Biochemist: The target is cobalt chelatase from Leptospira, with this sequence: MDAKDTSSLSSIRHEIAKLVNEYASLSNSSHQVVWNSLYDHAKYVLHKDYRLLSKNEGRPAIQIVEEDGRLSELLEISRKLLNPTNLMSKEEFLNSLEEMKTGA

The starting minibinder is: SYYRDALRLTRELARGMSPEERREFMDLFMELVRRIDEAPDKVAVLRDILRRARTRRIRDAIIASFIAADPDGLQIYLELIAESQ

Co-folded model of the target and the binder:
């Protein structure tokens, strides 16, 4: 894929944002908390602290990731970390306990 | 995140129980989960639940599951132990 394909890069940014927004909604967390968690995980997986760089350089972390050519890597991290099947609400937890009470 | 890990532990603890033990364990633990967030005195809720558990096995299972499920669970339990001394 050509690095200049702005349609492709825009699609990747959109998908990451979509995952963050959906996860924040499902987890009842602020968008900022979820973004911070994503970049904290990326710090360990990609060995680069995008939150710190964003703060020090005064520009969006996602832009720095894009300039590094690592949007695809961040997307894969996002899909693994922000997977809705990893979430469980209090109501879902209670429903699962109820199922264990009657079966298993 | 805490609930998913707690669910794995709770399922493992329940696997070793009879249907009657499992029912009692689940009823008490579900009541604890429902009450704890709204309670002004969380230690009192935990005390009430644990006093109603008929066996040590059920008590220990509730404690372990609660500590896994609630981010403040260990602290609440330690406070209960401290007041019992």
């Amino acid at each position: 894929m050509d690095a200049k394909d702005t349609s492709s890069l825009s699609s990747i940014r959109h998908e990451i944002a979509k995952l963050v927004n959906e996860y924040a909604s499902l987890s009842n967390s602020s968008h900022q908390v979820v973004w911070n968690s994503l970049y904290d995980h990326a710090k360990y997986v990609l060995h680069k602290d995008y939150r710190l760089l964003s703060k020090n350089e005064g520009r969006p972390a996602i832009q720095i990731v894009e300039e590094d050519g690592r949007l695809s890597e961040l997307l894969e991290i996002s899909r693994k970390l922000l997977n809705p099947t990893n979430l469980m609400s209090k109501e879902e937890f209670l429903n699962s306990l109820e199922e264990m009470k009657t079966g298993a | 995140s805490y609930y998913r890990d707690a669910l794995r532990l709770t399922r493992e603890l329940a696997r070793g129980m009879s249907p009657e033990e499992r029912r009692e364990f689940m009823d008490l633990f579900m009541e604890l989960v429902r009450r704890i967030d709204e309670a002004p005195d969380k230690v009192a809720v935990l005390r009430d639940i644990l006093r109603r558990a008929r066996t040590r096995r059920i008590r220990d299972a509730i404690i372990a599951s609660f500590i896994a499920a609630d981010p403040d669970g260990l602290q609440i339990y330690l406070e209960l132990i401290a007041e019992s001394q």

Structural biologist: Every structure and outcome here comes from computational prediction, and none has been confirmed by experiment.

Biochemist: The first variant makes the binder replacements L7Q, R11K and D37E. In helix 1, L7 rests against target M88, F93, S96 and M100, and R11 against M100; D37, in helix 2, forms a salt bridge with target K90. What happens to affinity?

Structural biologist: Predicted affinity holds about steady. The variant cannot be placed reliably, so its contacts offer no explanation. The starting design remains the template, the best so far, on which the next variant is built.

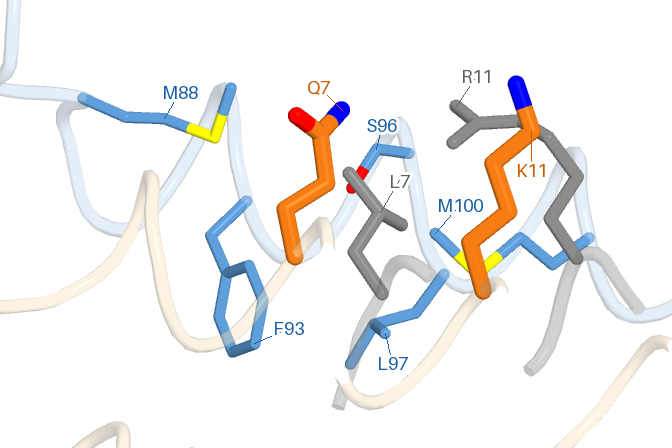
L7Q and R11K near target M88, F93 and M100, with old side chains gray, new ones orange and target residues blue. Here and below, any dashes link polar atoms that lie close in one sampled model; only those that persist from model to model count as bonds in the text.

Biochemist: In binder helix 2, R22 hydrogen-bonds to the backbone of target M100, and D27 pairs with target K101. Is R22K with D27N an upgrade?

Structural biologist: No, it's a predicted sideways move, and the template stays. K22 only grazes M100 and K101, while N27 hydrogen-bonds to K101. A neutral polar group may be enough there.

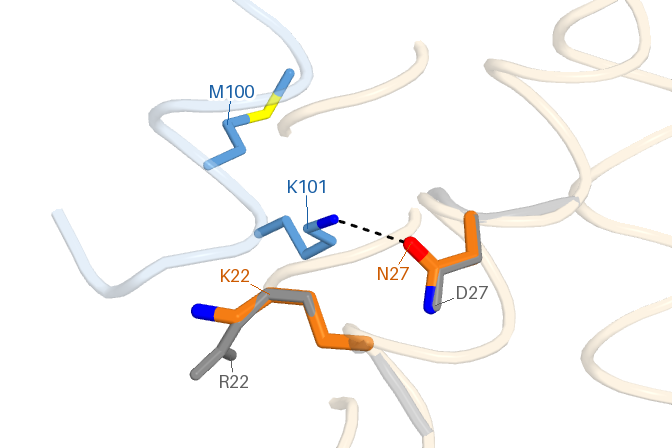
R22K and D27N beside target M100 and K101, with the old binder laid onto the new pose.

Biochemist: Binder R34 lies against target L94, one turn from the D37 salt bridge. Would ordering R34F with D37W give me a better binder?

Structural biologist: No, a worse one is predicted, with no dependable pose. Bulky aromatics might crowd this edge of the interface, but that is conjecture.

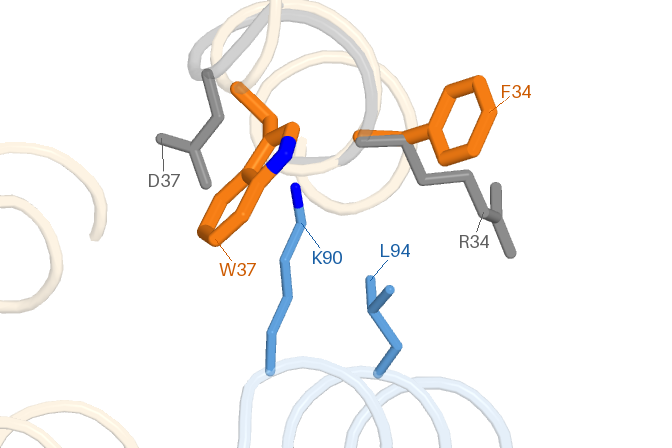
R34F and D37W near target K90 and L94, laid onto the earlier pose.

Biochemist: Next come R4K, D37S and A69T. Binder R4 hydrogen-bonds to the backbone of target N86, D37 pairs with K90, and A69, in helix 4, touches target F93. Is this variant worse than the template?

Structural biologist: Yes, it is predicted to be worse. Its position is uncertain, and I cannot separate the effects of the shorter side chain at 4, the lost charge at 37 and the added branch at 69.

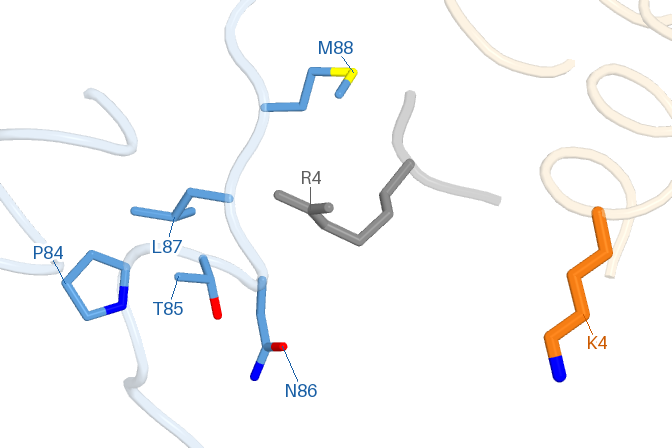
R4K near target T85, N86 and M88, laid onto the earlier pose.

Biochemist: Binder L7 and R11 both touch target M100, with L7 also reaching M88, F93 and S96. Does L7F with R11M bring stronger binding?

Structural biologist: No, modelled binding weakens, and no clear pose emerges. Both new side chains are hydrophobic, so matching a greasy surface seems insufficient; shape may matter too.

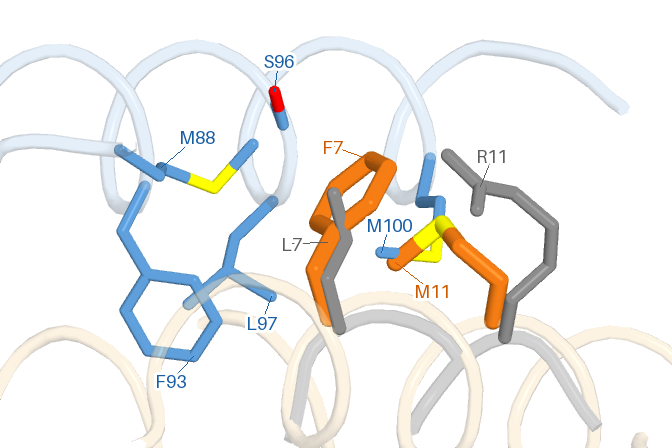
L7F and R11M near target M88, F93 and M100, laid onto the earlier pose.

Biochemist: Binder Y3, in the N-terminal loop, lies on target M88, S89, K90 and F93. V33, in helix 2, contacts K90, F93 and L94, with a backbone hydrogen bond to K90. What do Y3E and V33P do to affinity?

Structural biologist: Predicted affinity falls, and the placement is unreliable. Glutamate trades an aromatic ring for a charge, and proline tends to disrupt helices; either could be responsible.

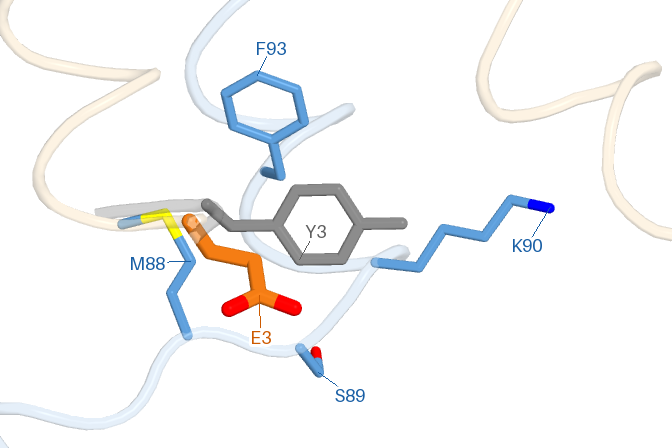
Y3E near target M88, S89, K90 and F93, laid onto the earlier pose.

Biochemist: Binder R4 bonds to the target's N86 backbone. In helix 2, F29 covers target F93 and L97, and M30 meets L94, L97 and E98. Are R4L, F29K and M30L together an upgrade?

Structural biologist: No, a predicted downgrade, again without a trustworthy pose. Lysine seems ill suited to that hydrophobic patch, and leucine cannot make arginine's side-chain hydrogen bond, but neither is tested alone.

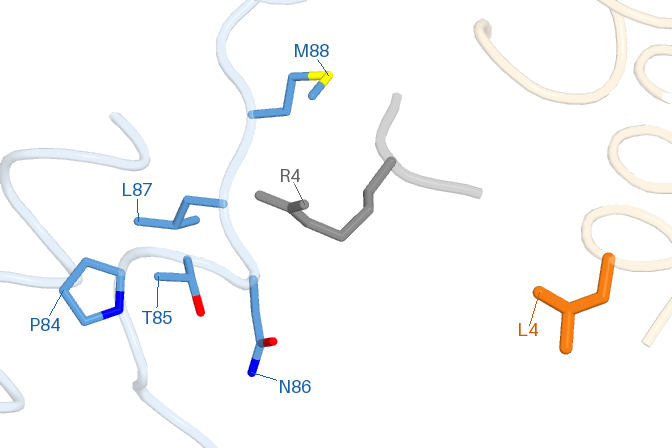
R4L near target T85, N86 and M88, laid onto the earlier pose.

Biochemist: We still have the starting template, with Y3 on target M88, S89, K90 and F93, and helix 1's T10 on target L97. Would ordering Y3F with T10I give me a better binder?

Structural biologist: Yes, a better binder is predicted, and it becomes the template. F3 occupies a different site, against target Y23, L81 and N86. Binder Y2 takes over the contact with K90 and pairs backbones with M88, while binder S1 touches target S27. I10 spans target F93, L97 and M100, which should suit a wholly nonpolar side chain. The binder gives up A6's contact with F93 and the earlier hydrogen bonds from R4 and R22. The rearranged loop and the fuller packing could both contribute.

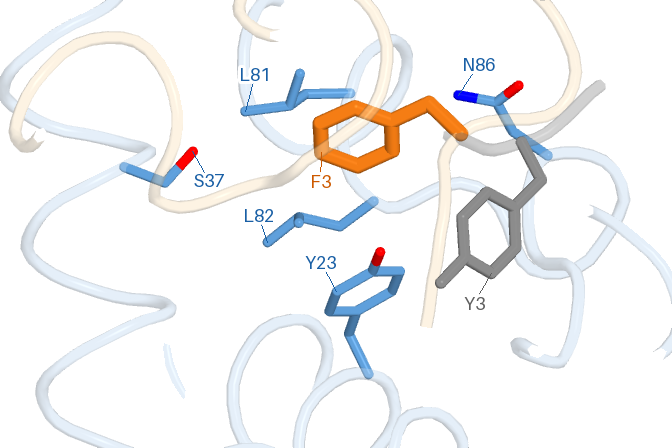
Y3F near target Y23, L81 and N86, with the old binder laid onto the new pose.

Biochemist: Binder F3 now meets target Y23, L81 and N86. R4 hydrogen-bonds to the T85 backbone, lies along N86 and M88, and bonds to N86 through its own main chain. Is the F3T, R4A variant worse?

Structural biologist: Yes, the prediction is worse. T3 reaches only N86. A4 keeps the main-chain bonds but loses T85 and M88. The smaller side chains probably leave too much of this surface uncovered.

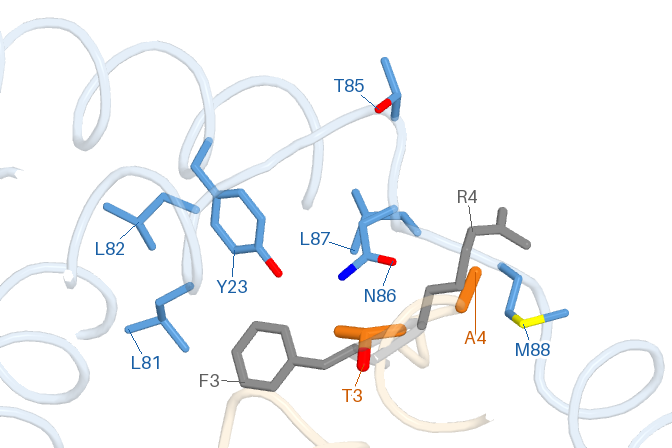
F3T and R4A near target Y23, L81, T85, N86 and M88.

Biochemist: Binder D5, in helix 1, touches target N86 and makes a backbone hydrogen bond to it. The loop residue P71 has a backbone hydrogen bond with target S37. Does D5S with P71E strengthen binding?

Structural biologist: No, computed binding weakens, and the pose is uncertain. Losing proline might loosen the loop, but the contacts don't settle the cause.

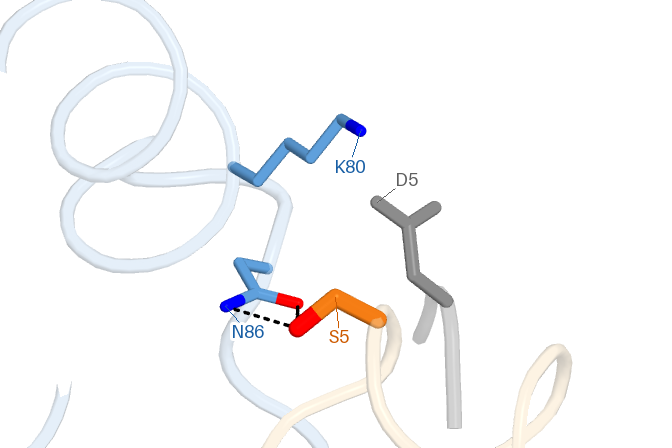
D5S near target K80 and N86.

Biochemist: Now F3Y, M26I and R34E. Binder F3 sits against target Y23, L81 and N86; M26, in helix 2, against L97, M100 and K101; and R34 against L94, with a backbone hydrogen bond to K90. What happens to affinity?

Structural biologist: Predicted affinity falls. Y3 returns to M88, S89, K90 and F93, and binder Y2 loses its hold there. I26 no longer reaches M100, while E34 still touches L94. New contacts from binder S1, A6 and L7 apparently don't compensate. The loop's switch or the shorter reach at 26 may be to blame.

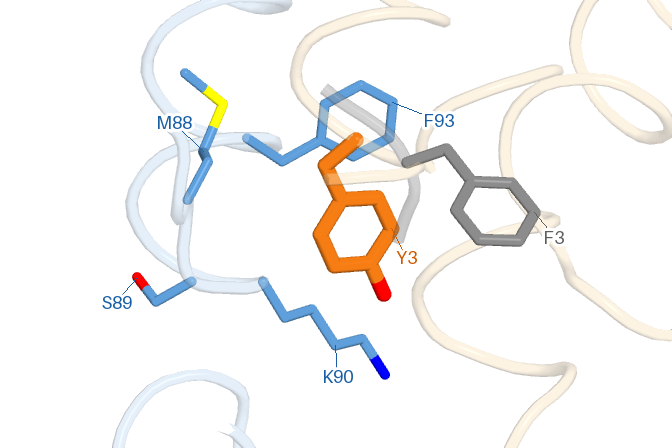
F3Y near target M88, S89, K90 and F93, with the old binder laid onto the new pose.

Biochemist: Binder R34 touches target L94 and has that backbone bond to K90, while L74, in helix 5, rests on target D40. Is R34E with L74Y an upgrade?

Structural biologist: Yes, a large predicted upgrade, and both carry into the template. E34 keeps the same contacts. Y74 stays on D40 and adds packing and a hydrogen bond with target K43. Tyrosine offers a broad ring and a polar tip, which plausibly suits this charged surface better than leucine. Glutamate may also help near K90, so neither gets sole credit.

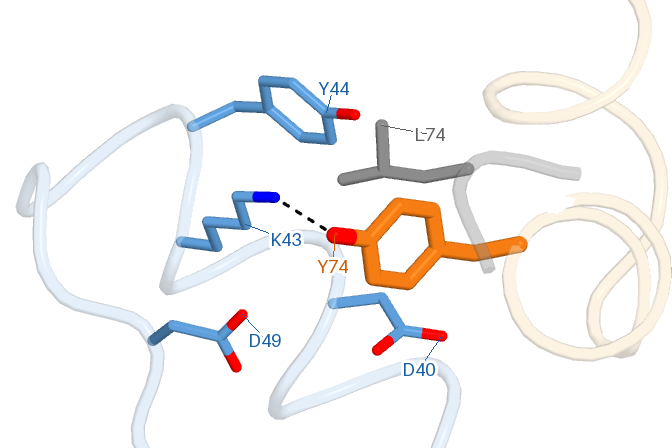
L74Y near target D40, K43 and Y44.

Biochemist: In this template, binder F3 contacts target Y23, S37, H41, L81 and N86. A64, in helix 4, and D70, in the following loop, make no lasting target contact. Would ordering F3Y, A64E and D70R give me a better binder?

Structural biologist: Yes, it is predicted to be better and becomes the template. This time Y3 stays in phenylalanine's site and hydrogen-bonds to S37, a likely use for its hydroxyl. The earlier F3Y variant placed the ring elsewhere, so any benefit seems to depend on context. E64 and R70 still have no stable target partner, though they could act indirectly.

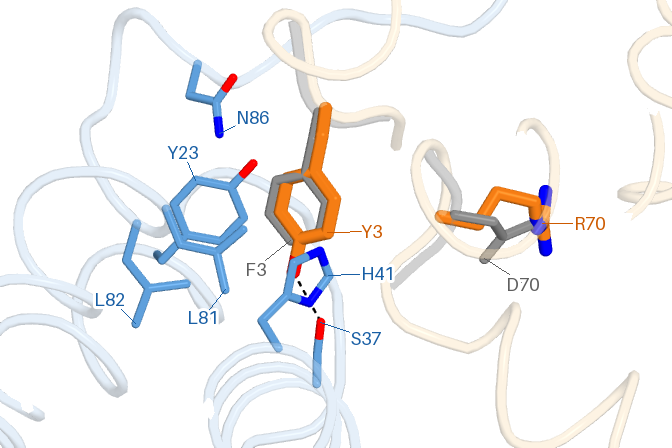
F3Y and D70R, with target Y23, S37, H41, L81 and N86.

Biochemist: Binder Y2 pairs backbones with target M88 and lies on K90 and F93. L7 contacts M88, F93, S96 and M100, while D37 now only brushes K90. Is the Y2W, L7A, D37V variant worse?

Structural biologist: Yes, far worse in the prediction. W2 preserves tyrosine's contacts, but A7 scarcely reaches M100, V37 has no steady partner, and binder Y3 loses target H41. That comes despite a new salt bridge from binder E34 to K90 and a contact from S1 to target L87. I suspect the gap left by leucine, though nothing isolates it.

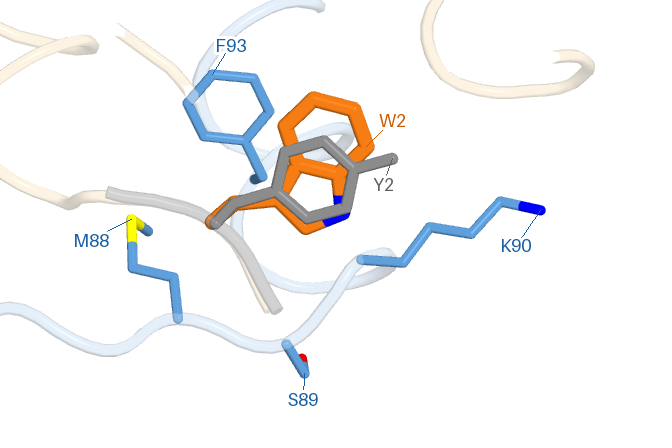
Y2W near target M88, K90 and F93.

Biochemist: Binder Y2 rests on target K90 and F93, while Y3 sits among Y23, H41, L81 and N86 and bonds to S37. Does Y2L with Y3S bring stronger binding?

Structural biologist: No, predicted binding weakens sharply. L2 keeps its predecessor's contacts, but S3 manages only a hydrogen bond to N86. Binder Q75 also loses its bond to target R51. As with threonine earlier, a small hydroxyl-bearing side chain seems unable to stand in for the ring.

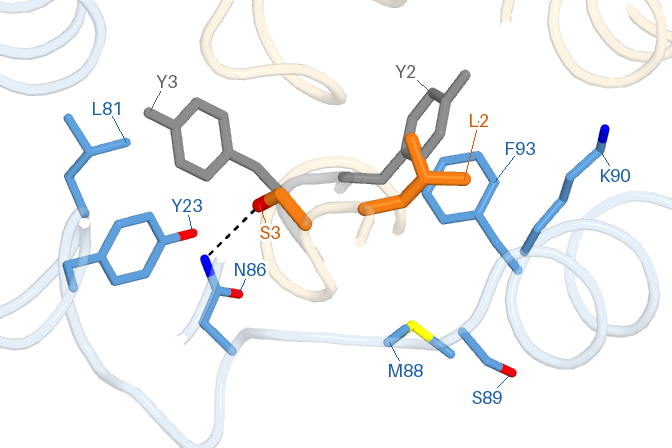
Y2L and Y3S near target Y23, L81, N86, K90 and F93.

Biochemist: Binder Y2 holds target M88, K90 and F93; in helix 1, A6 skims F93 and R11 lies on M100. What do Y2F, A6P and R11V do to affinity?

Structural biologist: Predicted affinity falls steeply, and the pose shifts. F2 moves to target L87, P6 presses on F93, and V11 hardly meets M100. Binder Y3 leaves Y23 and S37 for position 2's former site, and binder S1 loses S27. Proline may distort the start of the helix and push the loop out of register.

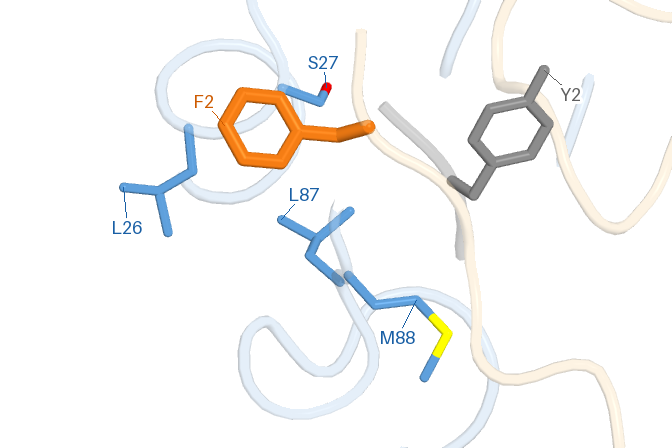
Y2F near target S27, L87 and M88, with the old binder laid onto the new pose.

Biochemist: Which design is best overall?

Structural biologist: The current template, predicted to bind far better than the start, with a confidently modelled interface. It carries T10I, R34E, A64E, D70R and L74Y, and position 3 is tyrosine again, in a new site.

Its sequence is: SYYRDALRLIRELARGMSPEERREFMDLFMELVERIDEAPDKVAVLRDILRRARTRRIRDAIIESFIAARPDGYQIYLELIAESQ

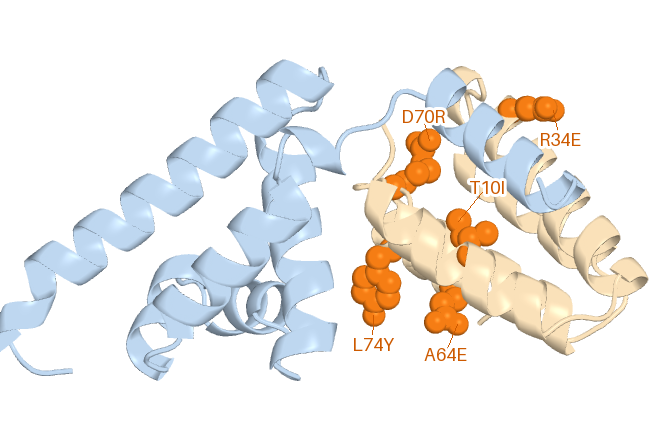
The final complex, with the target pale blue, the binder pale orange and side chains that differ from the start as orange spheres.

Biochemist: So what does this target want from a binder?

Structural biologist: The predictions favor nonpolar coverage of target M88, F93, L94, L97 and M100, supplied by binder L7, I10, M26, F29, M30 and V33. They favor an aromatic ring at binder position 3, among target Y23, H41, L81 and N86, with tyrosine able to bond to S37. That placement goes with binder Y2 pairing backbones with target M88, while R4 bonds to target T85 and N86.

Around the edges, the favored design has Y74 against target D40 and K43, Q75 bonding to target R51, E34 near target K90, and a polar partner for target K101 at position 27, where aspartate or asparagine seems acceptable.

The predictions argue against small side chains at binder positions 3 and 7, lysine on the hydrophobic patch, paired aromatics at 34 and 37, and prolines in the contacting helices. All of this comes from combined replacements, so each single preference remains an inference.